# Reshaping an antibody's interface with SH3BGRL

The target was the human adapter protein SH3BGRL: VIRVYIASSSGSTAIKKKQQDVLGFLEANKIGFEEKDIAANEENRKWMRENVPENSRPATGYPLPPQIFNESQYRGDYDAFFEARENNAVYAFLGLTAPPGSKEAEVQAKQQA

The starting antibody Fv, with each chain numbered sequentially, was: VH: EVQLVESGAEVKKPGSSVKVSCKASGGTFSSYAISWVRQAPGQGPEWMGGIIPILDIAKYAPKFQGRVTITADDFAGTVYMELSSLRSEDTAMYYCARDSSGWYEFDYWGKGTTVTVSS VL: QSVLTQPPSVSAAPGQKVTISCSGSSSNIGNNYVSWYQQLPGTAPKLLIYENNKRPSGIPDRFSGSKSGTSATLGITGLQTGDEANYYCGTWDSSLSAYEVFGGGTKLTVL

Every structure and binding effect described here was computed, not measured.

## CDR-H2 and the target's loops

After heavy-chain Ile52→Asp and Asp56→Gly, both in CDR-H2, the first mutant was predicted to bind about as before. Ile52 had rested against target Tyr62, while Asp56 had only grazed target Ser9. The mutant could not be placed reliably on the target, so no contacts explained why trading a hydrophobic side chain for a charge made so little difference. Neither swap was kept.

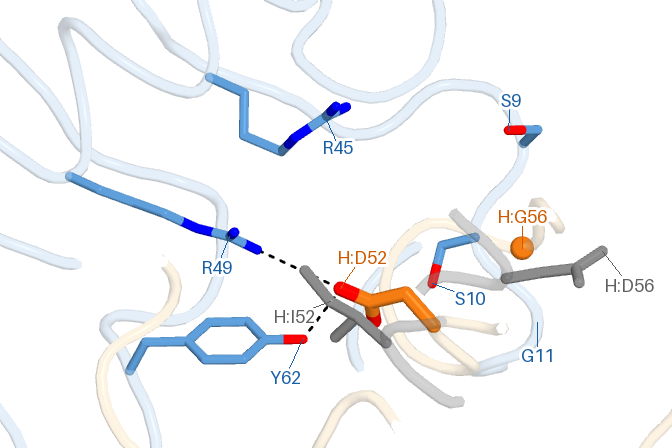
Heavy-chain Ile52→Asp and Asp56→Gly, with old side chains in gray, new ones in orange, and target residues including Ser9, Arg45 and Tyr62 in blue. In every panel, a dashed line is a polar contact in that particular model; the description keeps to bonds found in a majority of the models.

Predicted binding after heavy-chain Ile54→Val and Asp56→Gly, with light-chain Glu100→Val, was about the same. Ile54 had nestled against target Ser12, Ile15 and Leu64, its backbone hydrogen-bonded to Ser10; Glu100, in CDR-L3, had no lasting contact. Valine is a shorter version of the same branched hydrocarbon, but the mutant's position was too uncertain to show whether that packing survived. The starting design remained the best design so far.

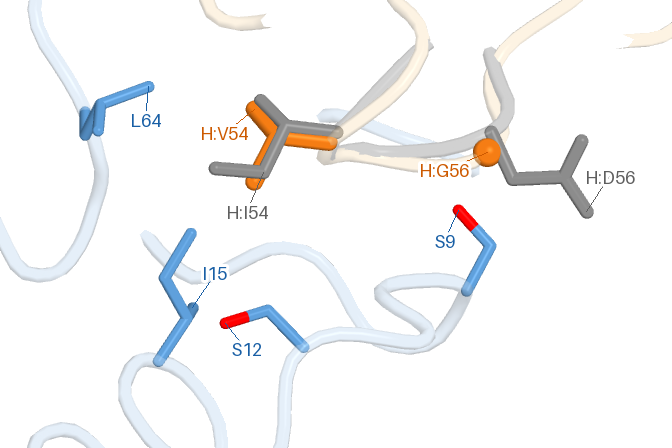
Heavy-chain Ile54→Val and Asp56→Gly with target Ser9, Ser12, Ile15 and Leu64.

## Across the heavy-chain loops

Checked in silico, heavy-chain Ser31→Asn, Asp56→Gly and Arg98→Lys looked like a wash. In CDR-H1, Asn31 kept serine's hydrogen bond to the target Thr60 backbone and its contact with Leu64, added Gly61, and lost a backbone bond to Tyr62. Gly56 only brushed target Ser9, and position 98 had no steady partner. Elsewhere, new backbone bonds to target Ser10 and Lys46 may have been offset by lost CDR-H2 packing. The swaps were dropped.

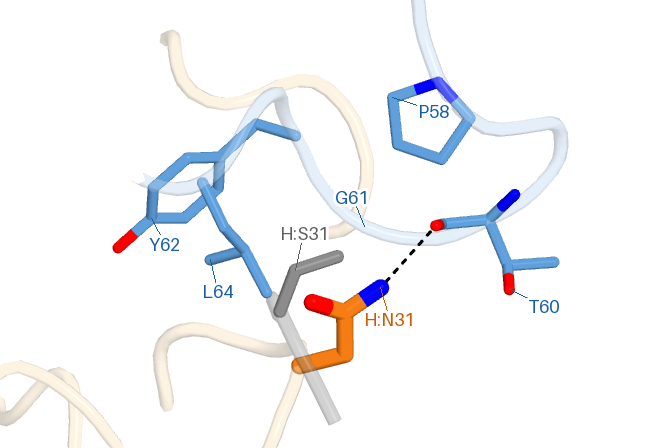
Heavy-chain Ser31→Asn with target Thr60, Gly61, Tyr62 and Leu64.

Introducing heavy-chain Asp56→Gly and Glu105→Asp with light-chain Glu100→Val left predicted affinity essentially unchanged. Gly56 formed a backbone hydrogen bond to target Ser9, perhaps because glycine allows more backbone shapes, but neighboring Leu55 lost touch with target Leu64. The other two positions had no steady contact before or after. This mutant was also set aside.

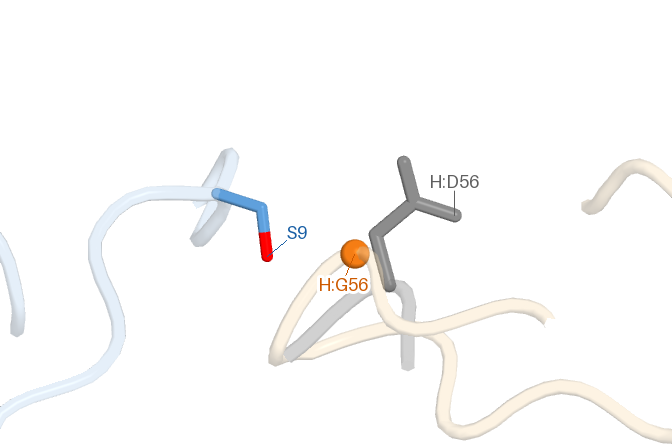
Heavy-chain Asp56→Gly with target Ser9.

## CDR-H1 and CDR-L1

After heavy-chain Ser31→Asn and light-chain Asn32→Asp, the binder was predicted to bind slightly tighter. Heavy-chain Asn31 held the backbone bond to target Tyr62 and the contact with Leu64, but not the bond to Thr60. In CDR-L1, previously unengaged position 32 now formed a salt bridge with Lys46 on a target helix, and the light-chain Asn31 backbone bonded to that lysine too. Heavy-chain Lys59 lost its salt bridge to target Glu42. The new charge pair plausibly helped, though neither swap was tested alone. This became the best design so far.

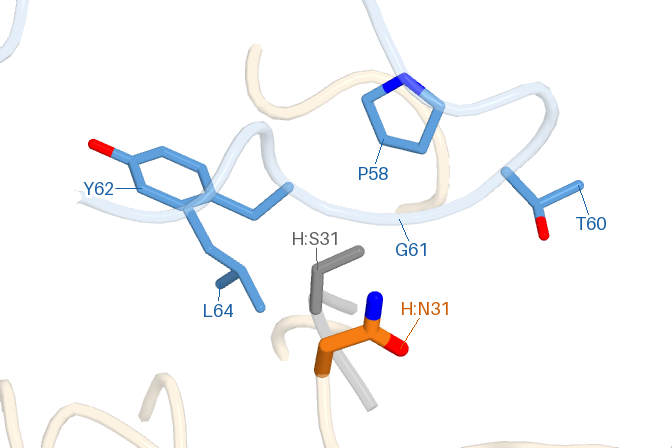
Heavy-chain Ser31→Asn with target Pro58, Thr60, Gly61, Tyr62 and Leu64.

Modelled binding after heavy-chain Thr28→Pro, Asn31→Asp, Asp56→Gly and Arg98→Lys, plus light-chain Asn31→Asp, was slightly stronger. Light-chain Asp31 added a salt bridge to its backbone bond with target Lys46, and heavy-chain Gly56 bonded to target Ser9. Contacts also appeared with target Ile38, Arg45 and Arg49.

CDR-H1 meanwhile loosened: heavy-chain Asp31 kept a backbone bond to target Tyr62 but left Leu64, and heavy-chain Tyr32 released target Thr60 and Gly61. Pro28 and Lys98 made no steady contact. No single swap could claim the gain, and all five were carried forward.

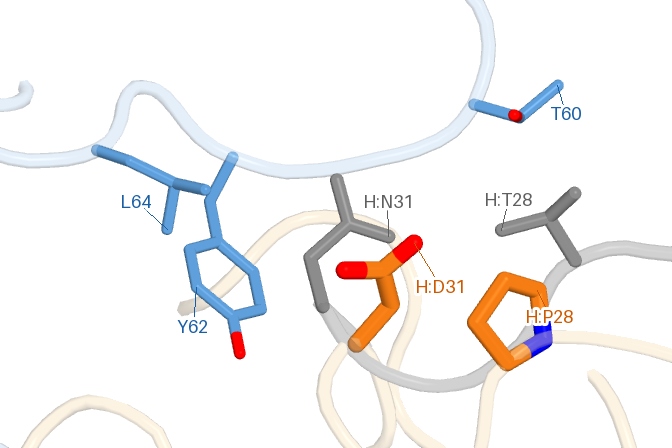
Heavy-chain Asn31→Asp and Thr28→Pro with target Thr60, Tyr62 and Leu64.

## CDR-H2 and CDR-L2

In the computation, heavy-chain Ile52→Met with light-chain Glu51→Asp looked like a downgrade. Ile52 had leaned on target Tyr62. Glu51, in CDR-L2, had paired with target Arg57 while lying near the like-charged Glu54. No dependable bound structure emerged, leaving the loss unexplained, and the pair was not kept.

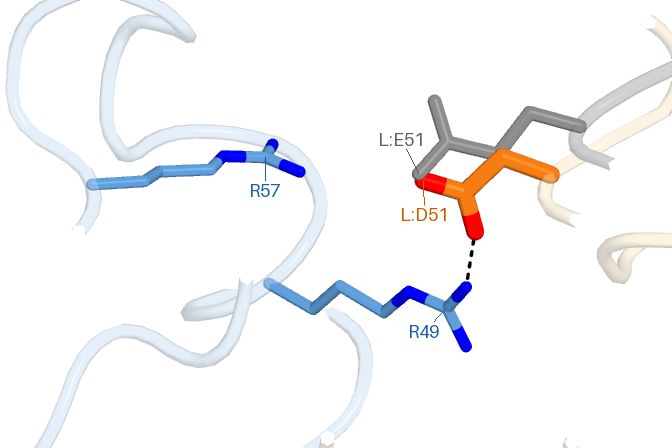
Light-chain Glu51→Asp with target Arg49 and Arg57.

Introducing heavy-chain Asp31→Asn together with heavy-chain Ile52→Met and light-chain Glu51→Asp kept predicted affinity near that of the best design so far. The long, flexible Met52 reached target Arg45 as well as Tyr62. The shorter Asp51 paired with target Arg49 instead of Arg57 and no longer sat close to Glu54. Asn31 lost the backbone bond to target Tyr62 and merely skimmed it. Gains and losses may have cancelled, and the mutant was not adopted.

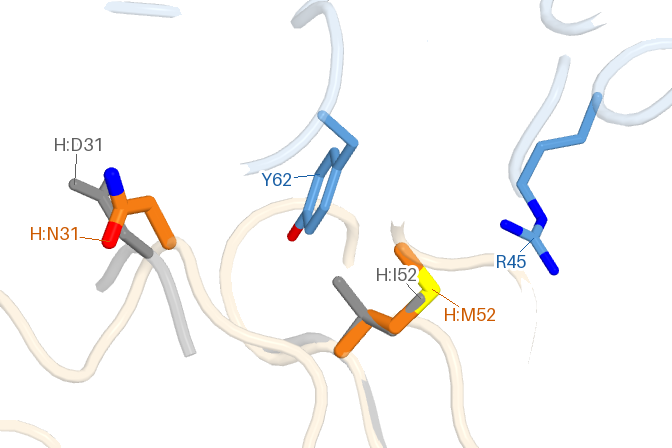
Heavy-chain Ile52→Met and Asp31→Asn with target Arg45 and Tyr62.

After heavy-chain Leu55→Tyr alone, the binder was expected to bind more loosely. Leucine had fitted against a hydrophobic patch formed by target Ile38, Tyr62 and Pro65. A larger, rigid ring with a polar tip may have suited that patch poorly, although there was no trustworthy model of the complex to confirm it. Leu55 stayed.

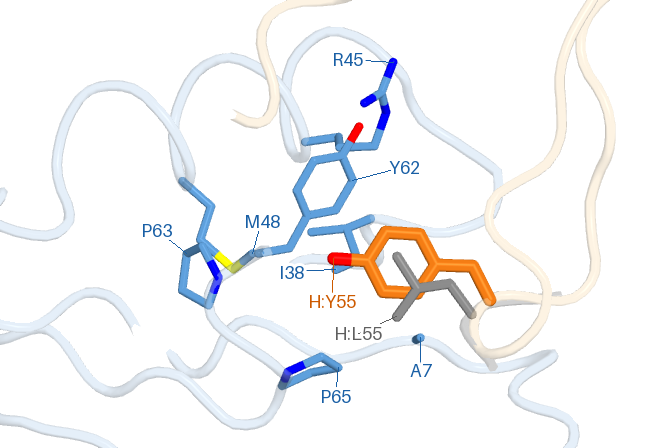
Heavy-chain Leu55→Tyr with target residues including Ile38, Met48, Tyr62 and Pro65.

## The light chain and the target helix

Predicted binding after heavy-chain Ile52→Met with light-chain Asp31→Tyr, Glu51→Asp and Ser94→Arg was stronger. Met52 lay against target Arg45 rather than Tyr62, and Asp51 again exchanged target Arg57 for Arg49. Tyr31 gave up the salt bridge to target Lys46 but kept the backbone bond, packed against Lys46 and Glu43, and hydrogen-bonded to Glu43. In CDR-L3, where serine had made no steady contact, Arg94 formed a salt bridge with that same glutamate.

The gain came even though light-chain Asp32 lost its bridge to target Lys46 and heavy-chain Tyr104 its bond to target Arg45. Since Met52 and Asp51 had fared worse as a pair, Tyr31, Arg94 or both probably made the difference. With all four swaps, this became the best design so far.

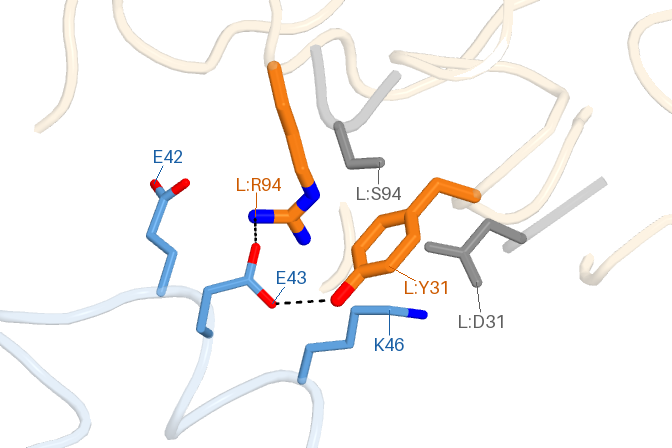
Light-chain Asp31→Tyr and Ser94→Arg with target Glu42, Glu43 and Lys46.

## Position 31 of each chain, and CDR-L2

Checked in silico, heavy-chain Asp31→Asn alone looked about neutral. Aspartate had hardly reached target Tyr62, whereas asparagine, whose amide can donate hydrogen bonds, bonded to the Thr60 and Tyr62 backbones and touched Leu64. Heavy-chain Tyr32 also regained its contacts. However, heavy-chain Pro53 and Ile54 lost their backbone bonds to target Gly11, and heavy-chain Ile57 left target Arg45. CDR-H1 seemed to gain at the expense of CDR-H2, and Asp31 stayed.

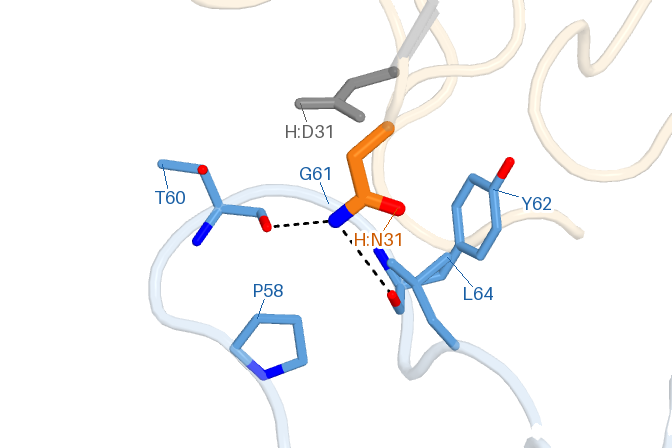
Heavy-chain Asp31→Asn with target Thr60, Gly61, Tyr62 and Leu64.

Introducing heavy-chain Asp31→Asn with light-chain Lys54→Arg probably lowered predicted affinity. Asn31 again engaged the target's Tyr62 loop, and Arg54 made a salt bridge with target Glu54, which lysine had only grazed. Yet heavy-chain Pro53 again lost target Gly11, and heavy-chain Ile57 lost target Arg45. Because Asn31 alone had been neutral, suspicion fell on Arg54 in this pairing, though its contacts offered no clear reason. Neither swap was kept.

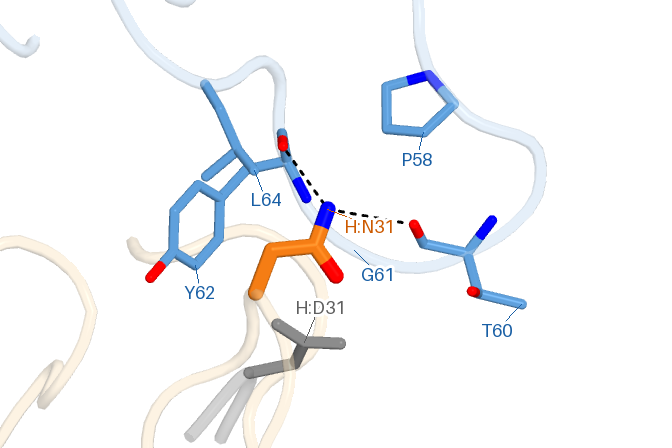
Heavy-chain Asp31→Asn beside target Pro58, Thr60, Gly61, Tyr62 and Leu64.

After light-chain Tyr31→Asp alone, the prediction was that the binder probably bound more loosely. Aspartate kept only the backbone bond to target Lys46, losing tyrosine's packing and its hydrogen bond to Glu43 without restoring the earlier salt bridge. CDR-H2 gained bonds to target Ser9 and Ser10 but lost contacts with Gly11 and Ile38. This reversal suggested that a ring with a hydroxyl suited the helix better than a short acid, and Tyr31 stayed.

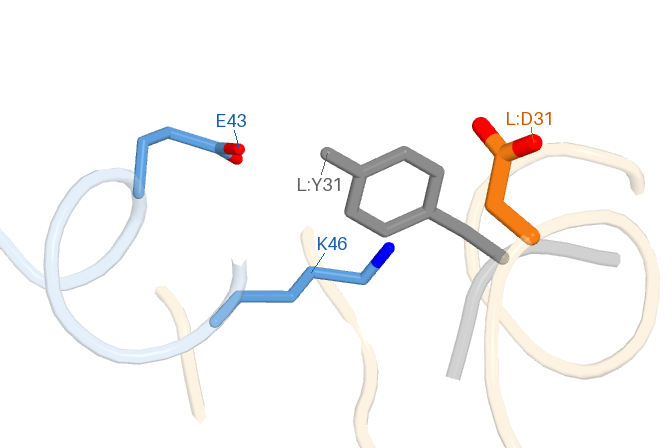
Light-chain Tyr31→Asp with target Glu43 and Lys46.

Computed binding after heavy-chain Asp31→Asn with light-chain Ser35→His and Lys54→Arg was weaker. Asn31 packed against target Gly61 and Tyr62 and bonded to the latter's backbone, and Arg54 again paired with target Glu54. Position 35, in CDR-L1, had no steady contact either way. Despite gains at target Ser9, Ser10 and Ile38, CDR-H2 lost its bonds to Gly11 and its packing against Ile15. Those losses may have mattered, but no one swap was clearly responsible, and none was kept.

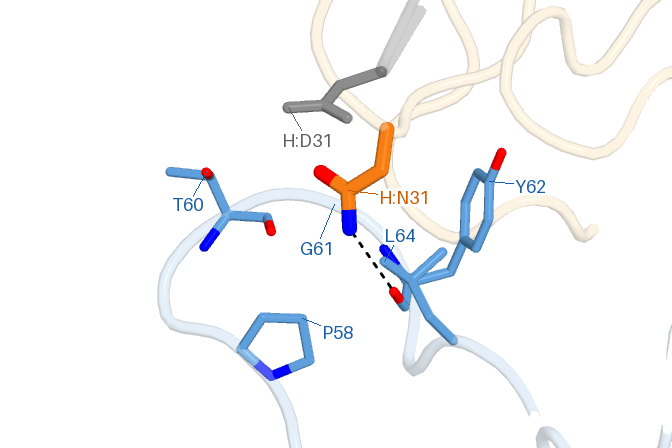
Heavy-chain Asp31→Asn near target Thr60, Gly61, Tyr62 and Leu64.

## The whole interface

The best design overall carried heavy-chain Thr28→Pro, Ser31→Asp, Ile52→Met, Asp56→Gly and Arg98→Lys, with light-chain Asn31→Tyr, Asn32→Asp, Glu51→Asp and Ser94→Arg. It was predicted to bind far better than the start, although its modelled interface was still weak.

Its sequence was: VH: EVQLVESGAEVKKPGSSVKVSCKASGGPFSDYAISWVRQAPGQGPEWMGGIMPILGIAKYAPKFQGRVTITADDFAGTVYMELSSLRSEDTAMYYCAKDSSGWYEFDYWGKGTTVTVSS VL: QSVLTQPPSVSAAPGQKVTISCSGSSSNIGYDYVSWYQQLPGTAPKLLIYDNNKRPSGIPDRFSGSKSGTSATLGITGLQTGDEANYYCGTWDRSLSAYEVFGGGTKLTVL

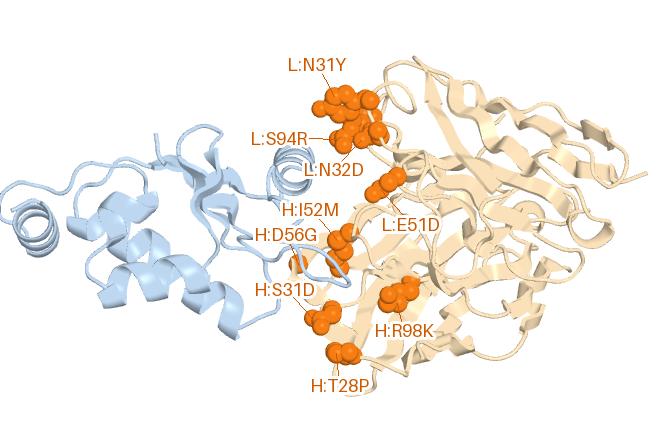
The final complex, with the target in pale blue, the binder in pale orange and side chains that differ from the start as orange spheres.

Against the target's loops, the predictions favored a hydrophobic CDR-H2: heavy-chain Ile54 and Leu55 together covered target Ile38, Tyr62, Leu64, Pro65 and the helical Ile15. The backbones of heavy-chain Pro53, Ile54 and Gly56 bonded to target Ser9 through Gly11.

Along the charged helix, they favored large side chains for packing, flanked by complementary charges. Heavy-chain Met52, Ile57 and Trp103 met target Arg45, while light-chain Tyr31, Tyr33 and Trp92 lay along the helix. Light-chain Arg94 answered target Glu43, and acids at light-chain 51 and heavy-chain 105 answered target Arg49. Of all these positions, only heavy-chain Leu55 and, less certainly, light-chain Tyr31 were supported by single swaps.

The predictions argued against tyrosine at heavy-chain 55, against heavy-chain Met52 and light-chain Asp51 as an unaccompanied pair, and probably against returning light-chain 31 to aspartate or combining light-chain Arg54 with heavy-chain Asn31. They gave no reward for extra CDR-H1 contacts that came with the loss of CDR-H2's hold on target Gly11.